# Binder side chains at the surface of a YbgC/FadM thioesterase

The target was a YbgC/FadM family acyl-CoA thioesterase from Campylobacterales.

Target sequence: MRLRVYYEDTDCGGIVYHANYFKYCERARSEVFFKAHLIPQDQEHAFVIQSLQAQFGAPAMLGDSLEVQTQLLALKKVSVSLQQEIFKITSQKPELLFSMQIKIGFIHLPTKTATRIPPHFVRLLHGLQ

Starting minibinder, 70 residues: SKREEVEAMIEQNEDEIAELYAAFDADLYVDGLSSVLEIRVDPDLGEDEVYERLQPILDVIGEANEILRQ

Predicted complex (target, then binder):
């Protein structure tokens, strides 16, 4: 998934708000479902964060072109673990700005209990390899 | 070193660090030329709420890591 950093993404110095890295990564995950004409939730179920480890390098700036790459690390019955990386795209070699390992669980929201990821979602998540 | 400068800038922000540890089961440290944040989240929080609660420490990390651009 490719994007550009706009004024709305940055502080007055043109430095990206680092919370936006997580939002960019979420968009990349959601696009897997949207491209298949699916929504990554239903009336009572959604994916939620269980844990993450994020690594922050040099910051992105206003006008930078970025690429979010997503890899499947593990796919379990009720959770999925992903590697997500954000690169600054340049005329030279891409620069890694942000890296994250994230575990997300599929949850029945009313009871807050783990629920089996539906088979049609499992097939899409396997496509991230 | 740039690593030591980043560490020092982050560590000066005691209030933001205390807020992080009060909100999450978390670790924050510097490894090489990267700041590393680890969190475990209670299942009651939506993704946007997690990011909103992280914003103060993330702003500190962003400002500290600006020196890595130089």
């Amino acid at each position: 998934m490719r994007l550009r950093v706009y004024y709305e993404d940055t502080d007055c110095g043109g430095i990206v708000y680092h919370a936006n890295y997580f939002k960019y990564c979420e968009r990349a995950r959601s696009e897997v479902f949207f491209k298949a004409h699916l929504i990554p939730q239903d009336q009572e179920h959604a994916f939620v964060i269980q844990s993450l480890q994020a690594q922050f390098g040099a910051p992105a700036m206003l006008g930078d072109s970025l690429e979010v790459q997503t890899q499947l690390l593990a796919l379990k019955k009720v959770s999925v673990s992903l590697q997500q990386e954000i690169f600054k795209i340049t005329s030279q070699k891409p620069e890694l700005l942000f890296s994250m390992q994230i575990k997300i669980g599929f949850i029945h929201l009313p009871t807050k209990t783990a629920t089996r990821i539906p088979p049609h979602f499992v097939r899409l998540l396997h496509g991230l390899q | 070193s740039k690593r030591e400068e980043v560490e020092a800038m982050i560590e000066q922000n005691e209030d933001e660090i205390a807020e992080l540890y009060a909100a999450f089961d978390a670790d924050l440290y510097v490894d090489g030329l990267s700041s590393v944040l680890e969190i475990r989240v209670d299942p009651d929080l939506g993704e946007d709420e997690v990011y909103e609660r992280l914003q103060p420490i993330l702003d500190v990390i962003g400002e500290a890591n600006e020196i890595l651009r130089q």

All structures and binding effects here are computed predictions, and experiments might show something different.

## The third helix and the loop before it

The first variant, Leu37Asn with Tyr51Ile, was predicted to lose much of the starting design's affinity. In the binder's second strand, Leu37 had formed a backbone hydrogen bond with target Ala54, while Tyr51 in its third helix had rested against target Phe22 and Ile49. The variant could not be placed reliably on the target, so there were no new contacts to compare. Either change could have been responsible, and the starting design remained the parent.

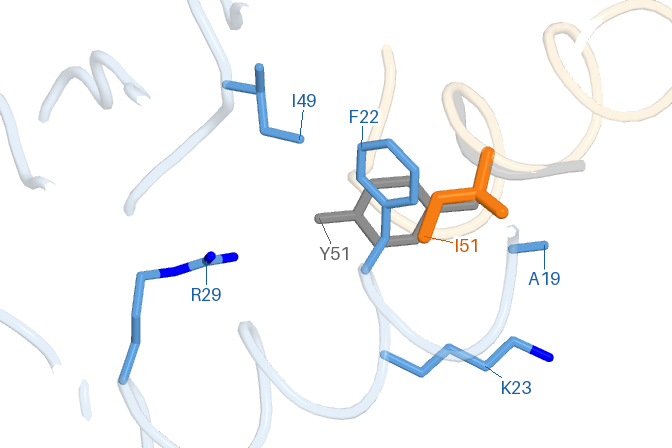
Tyr51Ile near target Phe22 and Ile49, with the old side chain in gray, the new one in orange and target residues in blue. In every panel, a dashed line is a polar contact in that particular model; the text goes by what most predictions agree on, which may be fewer bonds.

Think of Glu47Leu as a large downgrade to predicted binding. Glu47, in the third helix, had formed a salt bridge with target Arg29 and touched target Glu26 and Ile49. Leucine kept only the Ile49 contact, and binder Val50 lost its own contact with that residue. The likely cost was leaving the arginine without its charged partner.

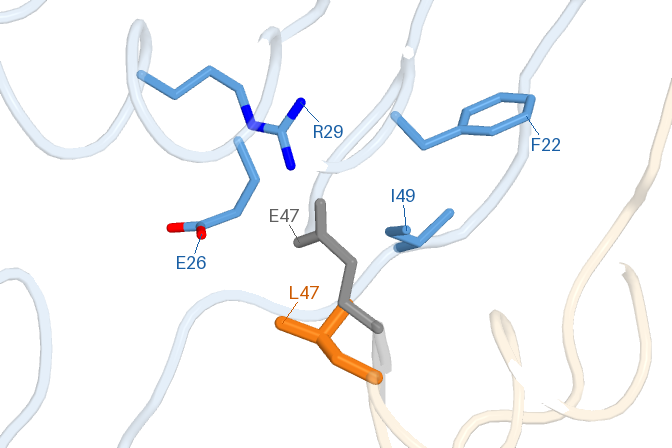
Glu47Leu beside target Glu26, Arg29 and Ile49.

Asn65Leu left the binder's modelled hold looser than the parent's. Farther along the same helix, Asn65 had hydrogen-bonded to the backbone of target Phe56 and Gly57. Leucine, whose side chain cannot do that, lay against target His18 and Phe56. In this parent, the new packing apparently did not repay the lost bonds.

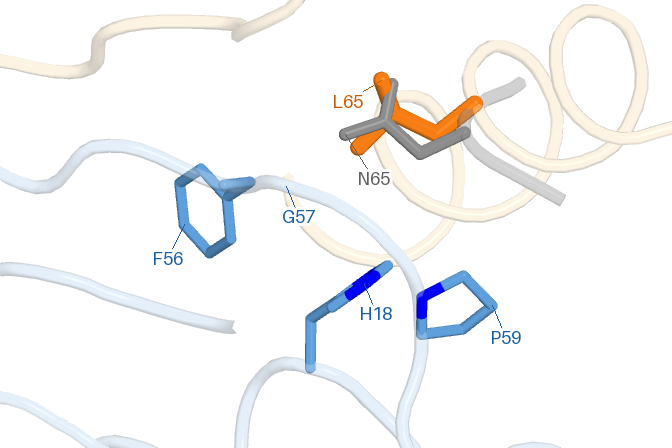
Asn65Leu with target His18, Phe56 and Gly57.

The way I see it, Asp44Val was a gain for predicted binding, and it became the new parent. The binder's loop gave up a salt bridge to target Lys112, but valine still touched that lysine and also reached target Ile107. A nonpolar group may suit this spot because much of a lysine side chain is hydrocarbon. Elsewhere, binder Ser34 gained a hydrogen bond and packing with target Gln55, while binder Leu58 lost contact with target Phe56.

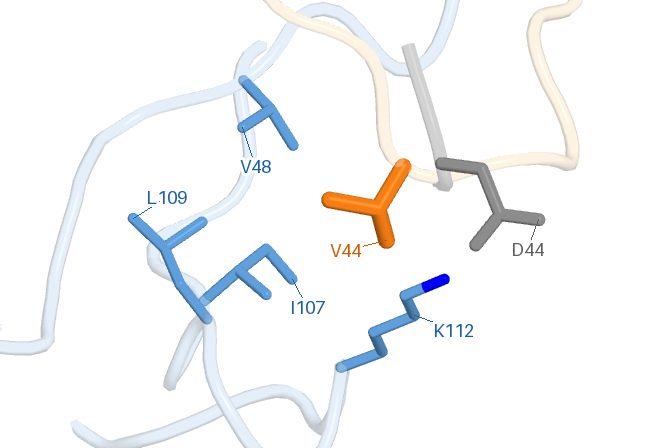
Asp44Val among target Val48, Ile107 and Lys112.

## The paired strand and the packing around it

For Ser35Val with Leu58Met, the computed verdict was stabilizing for binding, and both changes were carried forward. Strand position 35 kept its backbone hydrogen bond to target Phe56. In the helix, Leu58 had touched target His18, Ala19 and Phe22, and the more flexible methionine exchanged His18 for Phe56.

Around them, binder Val44 met target Val48, binder Leu54 met target Phe22, and binder Tyr51 hydrogen-bonded to that phenylalanine's backbone, although binder Ser34 let go of target Gln55. Valine's preference for strands or methionine's fit could have helped, but neither was tested alone.

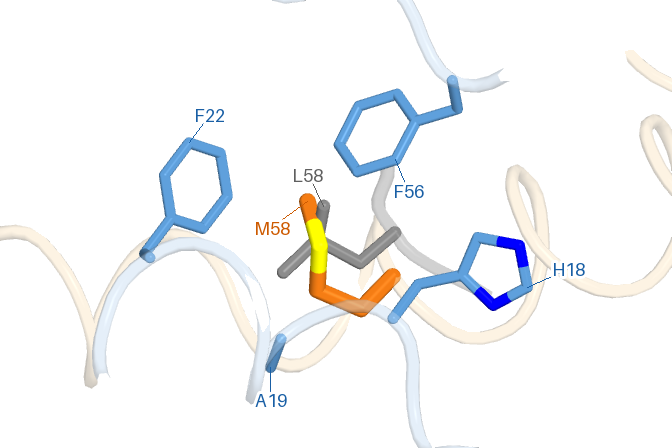
Leu58Met with target His18, Ala19, Phe22 and Phe56.

Introduced together into this binder, Glu38Ala and Leu54Trp were a major setback for predicted binding. On the strand, alanine still touched target Gln53 but lost glutamate's hydrogen bond to it. On the helix, tryptophan kept the contact with target Phe22 and added target Leu52. Binder Ile61 also reached target His18, while binder Tyr51 came away from target Ile49. The missing bond, the bulky ring or both may have outweighed the added contacts.

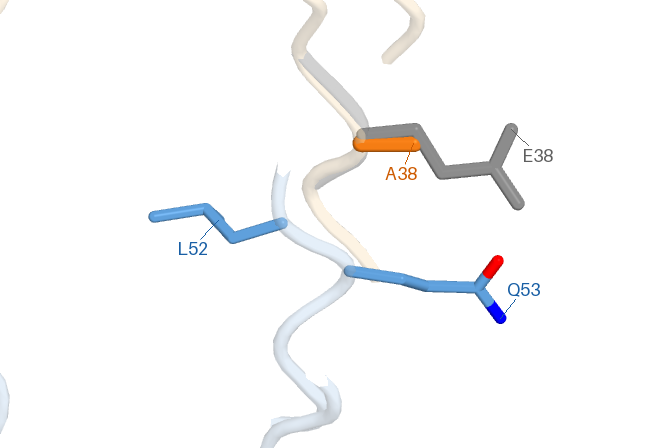
Glu38Ala next to target Leu52 and Gln53.

The Glu38Gln variant was expected to lose affinity relative to the parent. Like alanine, glutamine stayed against target Gln53 without the hydrogen bond, and binder Val36 also lost contact with target Gln55. Because glutamine is nearly the size of glutamate, this suggested that the carboxylate itself mattered, perhaps as the better hydrogen-bond acceptor.

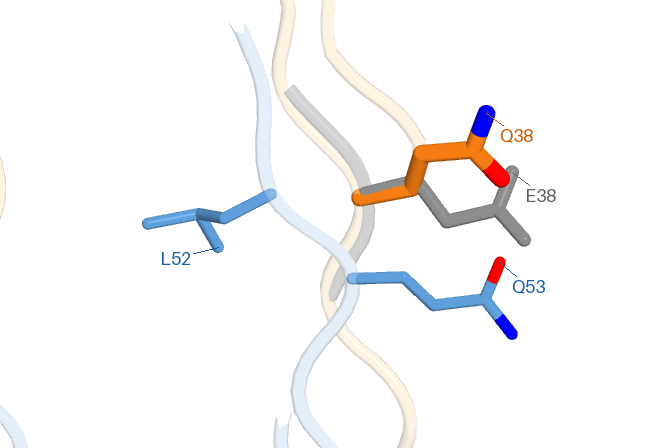
Glu38Gln next to target Leu52 and Gln53.

Think of Arg40Lys with Val44Ser as a downgrade to modelled binding. At strand position 40, arginine and lysine both only grazed target Gln50 and Ser51. In the loop, serine kept valine's contact with target Lys112 but lost target Val48. I suspect the loss of nonpolar packing there, though the paired changes left that unproven.

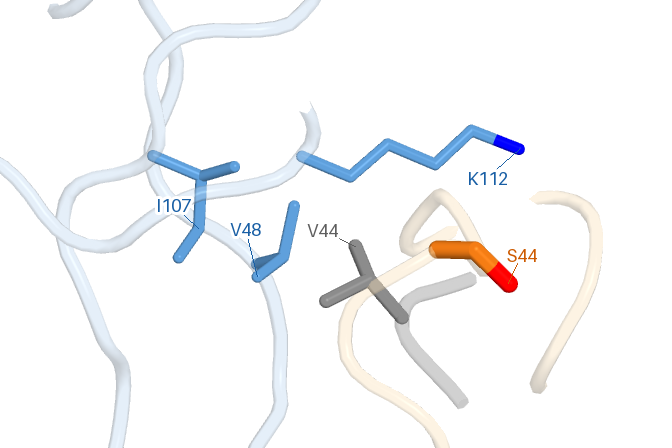
Val44Ser among target Val48, Ile107 and Lys112.

Asn65Leu, tried again on the current parent, left the predicted hold tighter and was kept. As before, it traded hydrogen bonds to the backbone of target Phe56 and Gly57 for packing against target His18 and Phe56. This time binder Ser34 also regained its hydrogen bond and packing with target Gln55.

The contacts at position 65 did not explain the reversal. The parent now carried Val35, Val44 and Met58, and with Met58 also touching target Phe56, leucine may have joined a better nonpolar cluster. A change rejected in one background can be worth retesting in another.

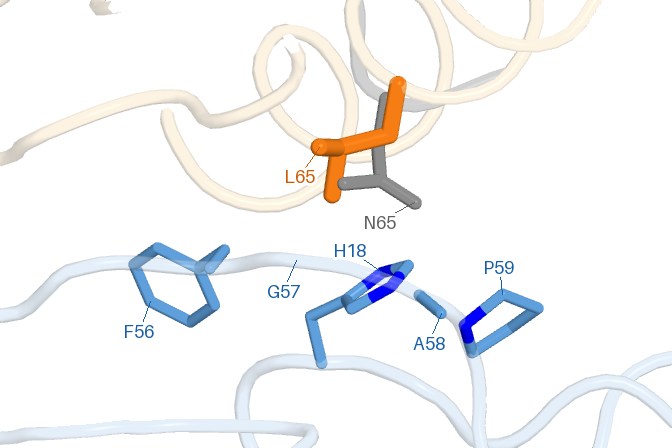
Asn65Leu with target His18, Phe56, Gly57 and Pro59.

As I read it, Val41Trp with Leu54Val was a heavy loss for predicted binding. On the strand, Val41 had touched target Ile49 and Gln50 and paired with the Gln50 backbone. Tryptophan added contact with target Ser51 and bonded to the Ile49 backbone, but the Gln50 pairing disappeared. The shorter Val54 hardly reached target Phe22.

Binder Arg40 settled against target Ser51, binder Val50 left target Ile49, and binder Glu47 approached the like-charged target Glu26. Distorted strand pairing and thinner helix packing were both plausible causes.

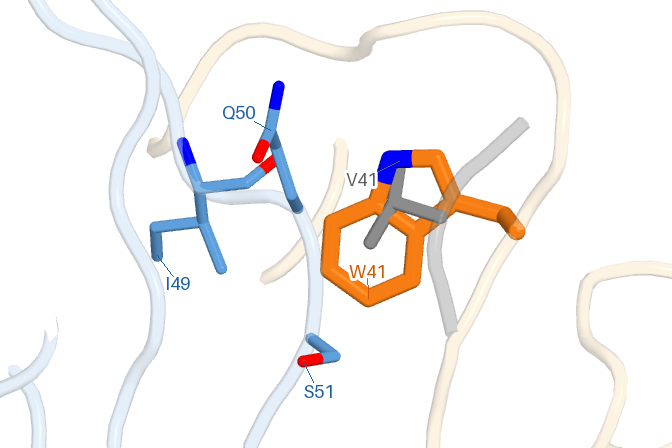
Val41Trp along target Ile49, Gln50 and Ser51.

For Ser34Thr with Leu37Val, both on the strand, the computed verdict was roughly neutral for binding, so the parent stayed. Threonine exchanged serine's hydrogen bond and packing with target Gln55 for contact with target Phe56. Val37 preserved the backbone bond to target Ala54, so a smaller nonpolar residue seemed acceptable there, at least in this pair.

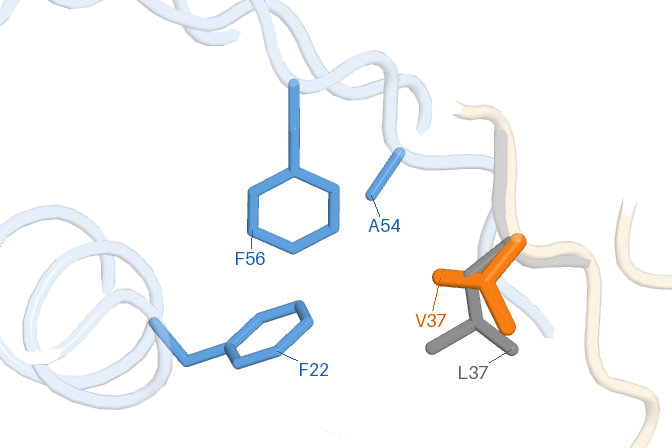
Leu37Val near target Phe22, Ala54 and Phe56.

Introduced alone, Leu37Ser was a severe setback for predicted binding, and no dependable bound arrangement emerged. Leucine's hydrogen bond to target Ala54 used only backbone atoms, which serine also has, so that contact did not explain the result. Together with the asparagine and valine variants, it suggested that the strand needed a hydrophobic side chain here to stay in position.

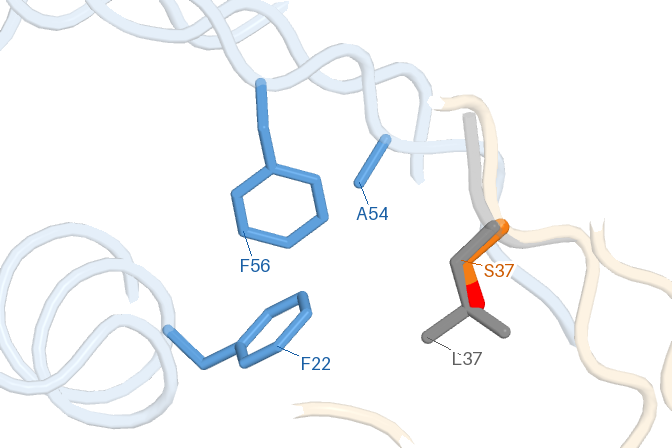
Leu37Ser near target Phe22, Ala54 and Phe56.

## The helix face over target Phe22

The variant with Leu54Phe and Met58Val was predicted to lose a great deal of affinity. Phe54 still touched target Phe22, as leucine had. In this parent Met58 spanned target His18, Ala19, Phe22 and Phe56, whereas valine reached only Ala19.

Binder Val44 also lost target Val48, binder Tyr51 lost its bond to the target Phe22 backbone, and binder Glu47 neared target Glu26. Valine's short reach and weak helix preference made it the likelier culprit, but it was not isolated.

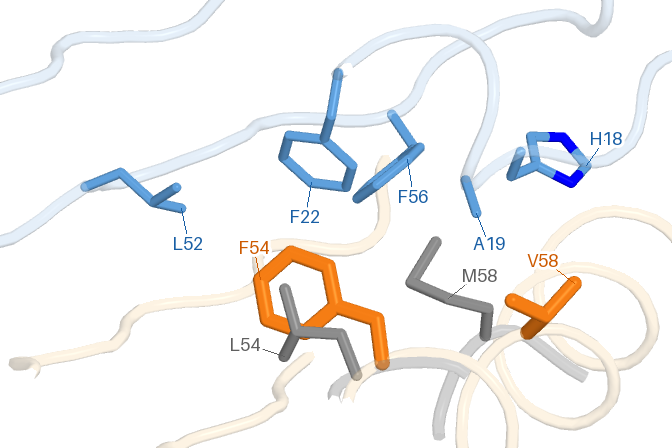
Met58Val and Leu54Phe with target His18, Ala19, Phe22, Leu52 and Phe56.

Think of Met58Phe as about neutral for predicted binding, and it was not kept. The ring covered target His18, Ala19 and Phe22 but missed Phe56. Binder Val41 and Val44 lost their packing with target Gln50 and Val48, respectively, and binder Tyr51 again lost its hydrogen bond. A large hydrophobic residue apparently filled this site well enough.

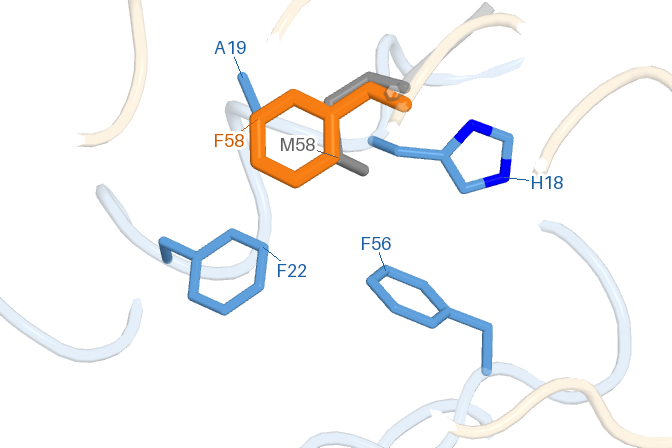
Met58Phe with target His18, Ala19, Phe22 and Phe56.

## The loop, the strand's middle and the helix rim

Val44Ala left the modelled hold about as it was, and valine stayed. Alanine kept contact with target Val48 and exchanged target Lys112 for Gln50. Neighboring binder Leu45 gained a backbone hydrogen bond with target Ile49, while binder Tyr51 lost its bond to target Phe22. The loop may have adjusted enough to offset the smaller side chain.

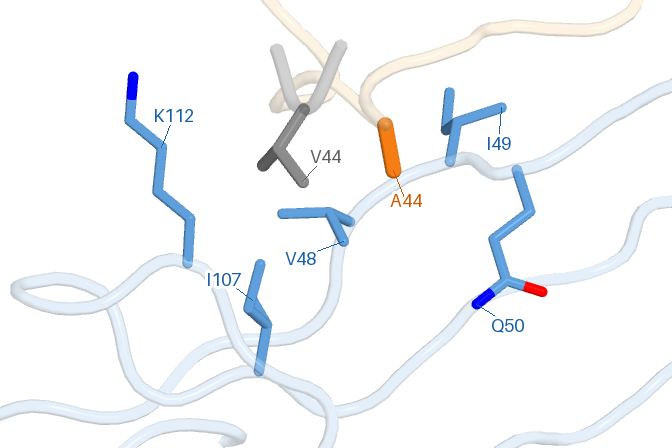
Val44Ala among target Val48, Ile49, Gln50 and Lys112.

To my eye, Ile39Met was a loss for computed binding. Both strand residues paired with the backbone of target Leu52 and packed against it, so the differences lay elsewhere. Binder Val41, Leu54 and Met58 lost packing with target Gln50, Phe22 and His18, respectively, and binder Glu47 drew close to target Glu26. Isoleucine's branched shape may have braced the strand and helix better.

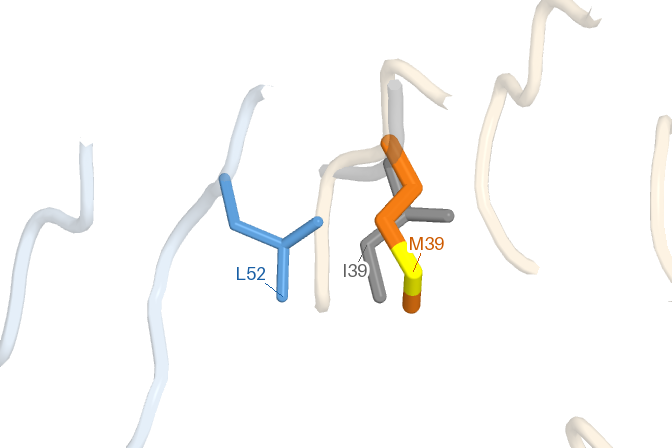
Ile39Met beside target Leu52.

For Gln55Tyr, in the binder's third helix, the predicted verdict was essentially neutral for binding, and the parent was retained. Glutamine had only brushed target Ala19, while tyrosine rested on it and hydrogen-bonded to target Lys23. The added contacts brought no clear benefit, perhaps because the new bond merely replaced bonds to water.

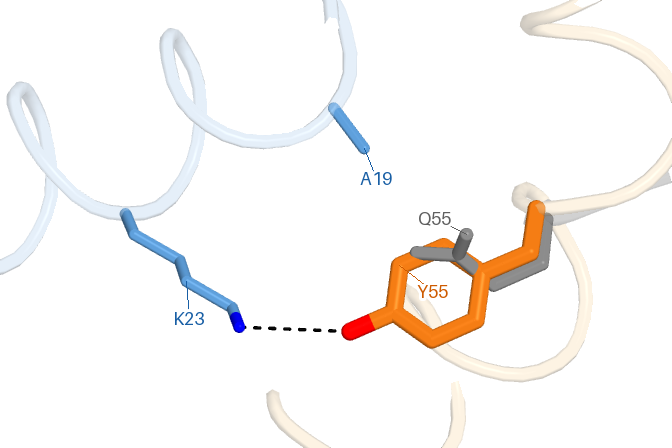
Binder Gln55Tyr near target Ala19 and Lys23.

## The whole interface

The best design carried Ser35Val, Asp44Val, Leu58Met and Asn65Leu. It was predicted to bind far better than the starting design, and its interface was modelled with confidence.

Final sequence: SKREEVEAMIEQNEDEIAELYAAFDADLYVDGLSVVLEIRVDPVLGEDEVYERLQPIMDVIGEALEILRQ

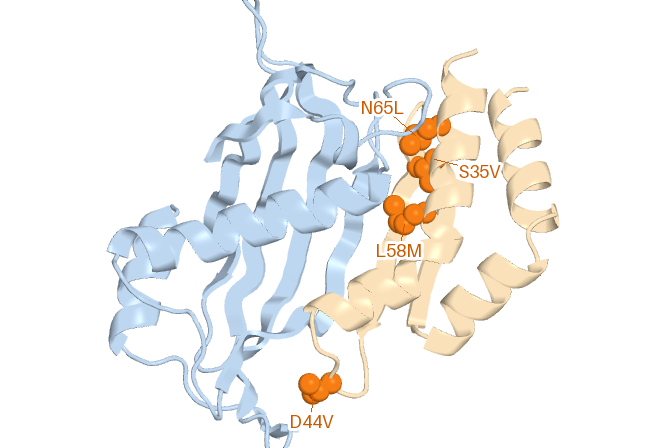
The final complex, with the target in pale blue, the binder in pale orange and side chains that differ from the start as orange spheres.

The predictions favored a binder strand whose positions 35, 37, 39 and 41 paired with the backbone of target Phe56, Ala54, Leu52 and Gln50. Side chains mattered there too: a hydrophobic residue at 37, glutamate at 38 for target Gln53, isoleucine at 39 and probably a compact residue at 41. At loop position 44, valine or alanine suited the surface around target Val48.

On the helix, they favored Glu47 opposite target Arg29, and methionine or phenylalanine at 58 over target His18, Ala19 and Phe22. Binder Tyr51 and Leu54 looked worth keeping against Phe22, although both were changed only in pairs. Leucine at 65 helped only once the other retained changes were present.

They argued against polar residues at 37 and against removing the carboxylates at 38 and 47. Less certainly, since these came in paired changes, they also disfavored tryptophan at 41 or 54, serine at 44 and a short side chain at 58.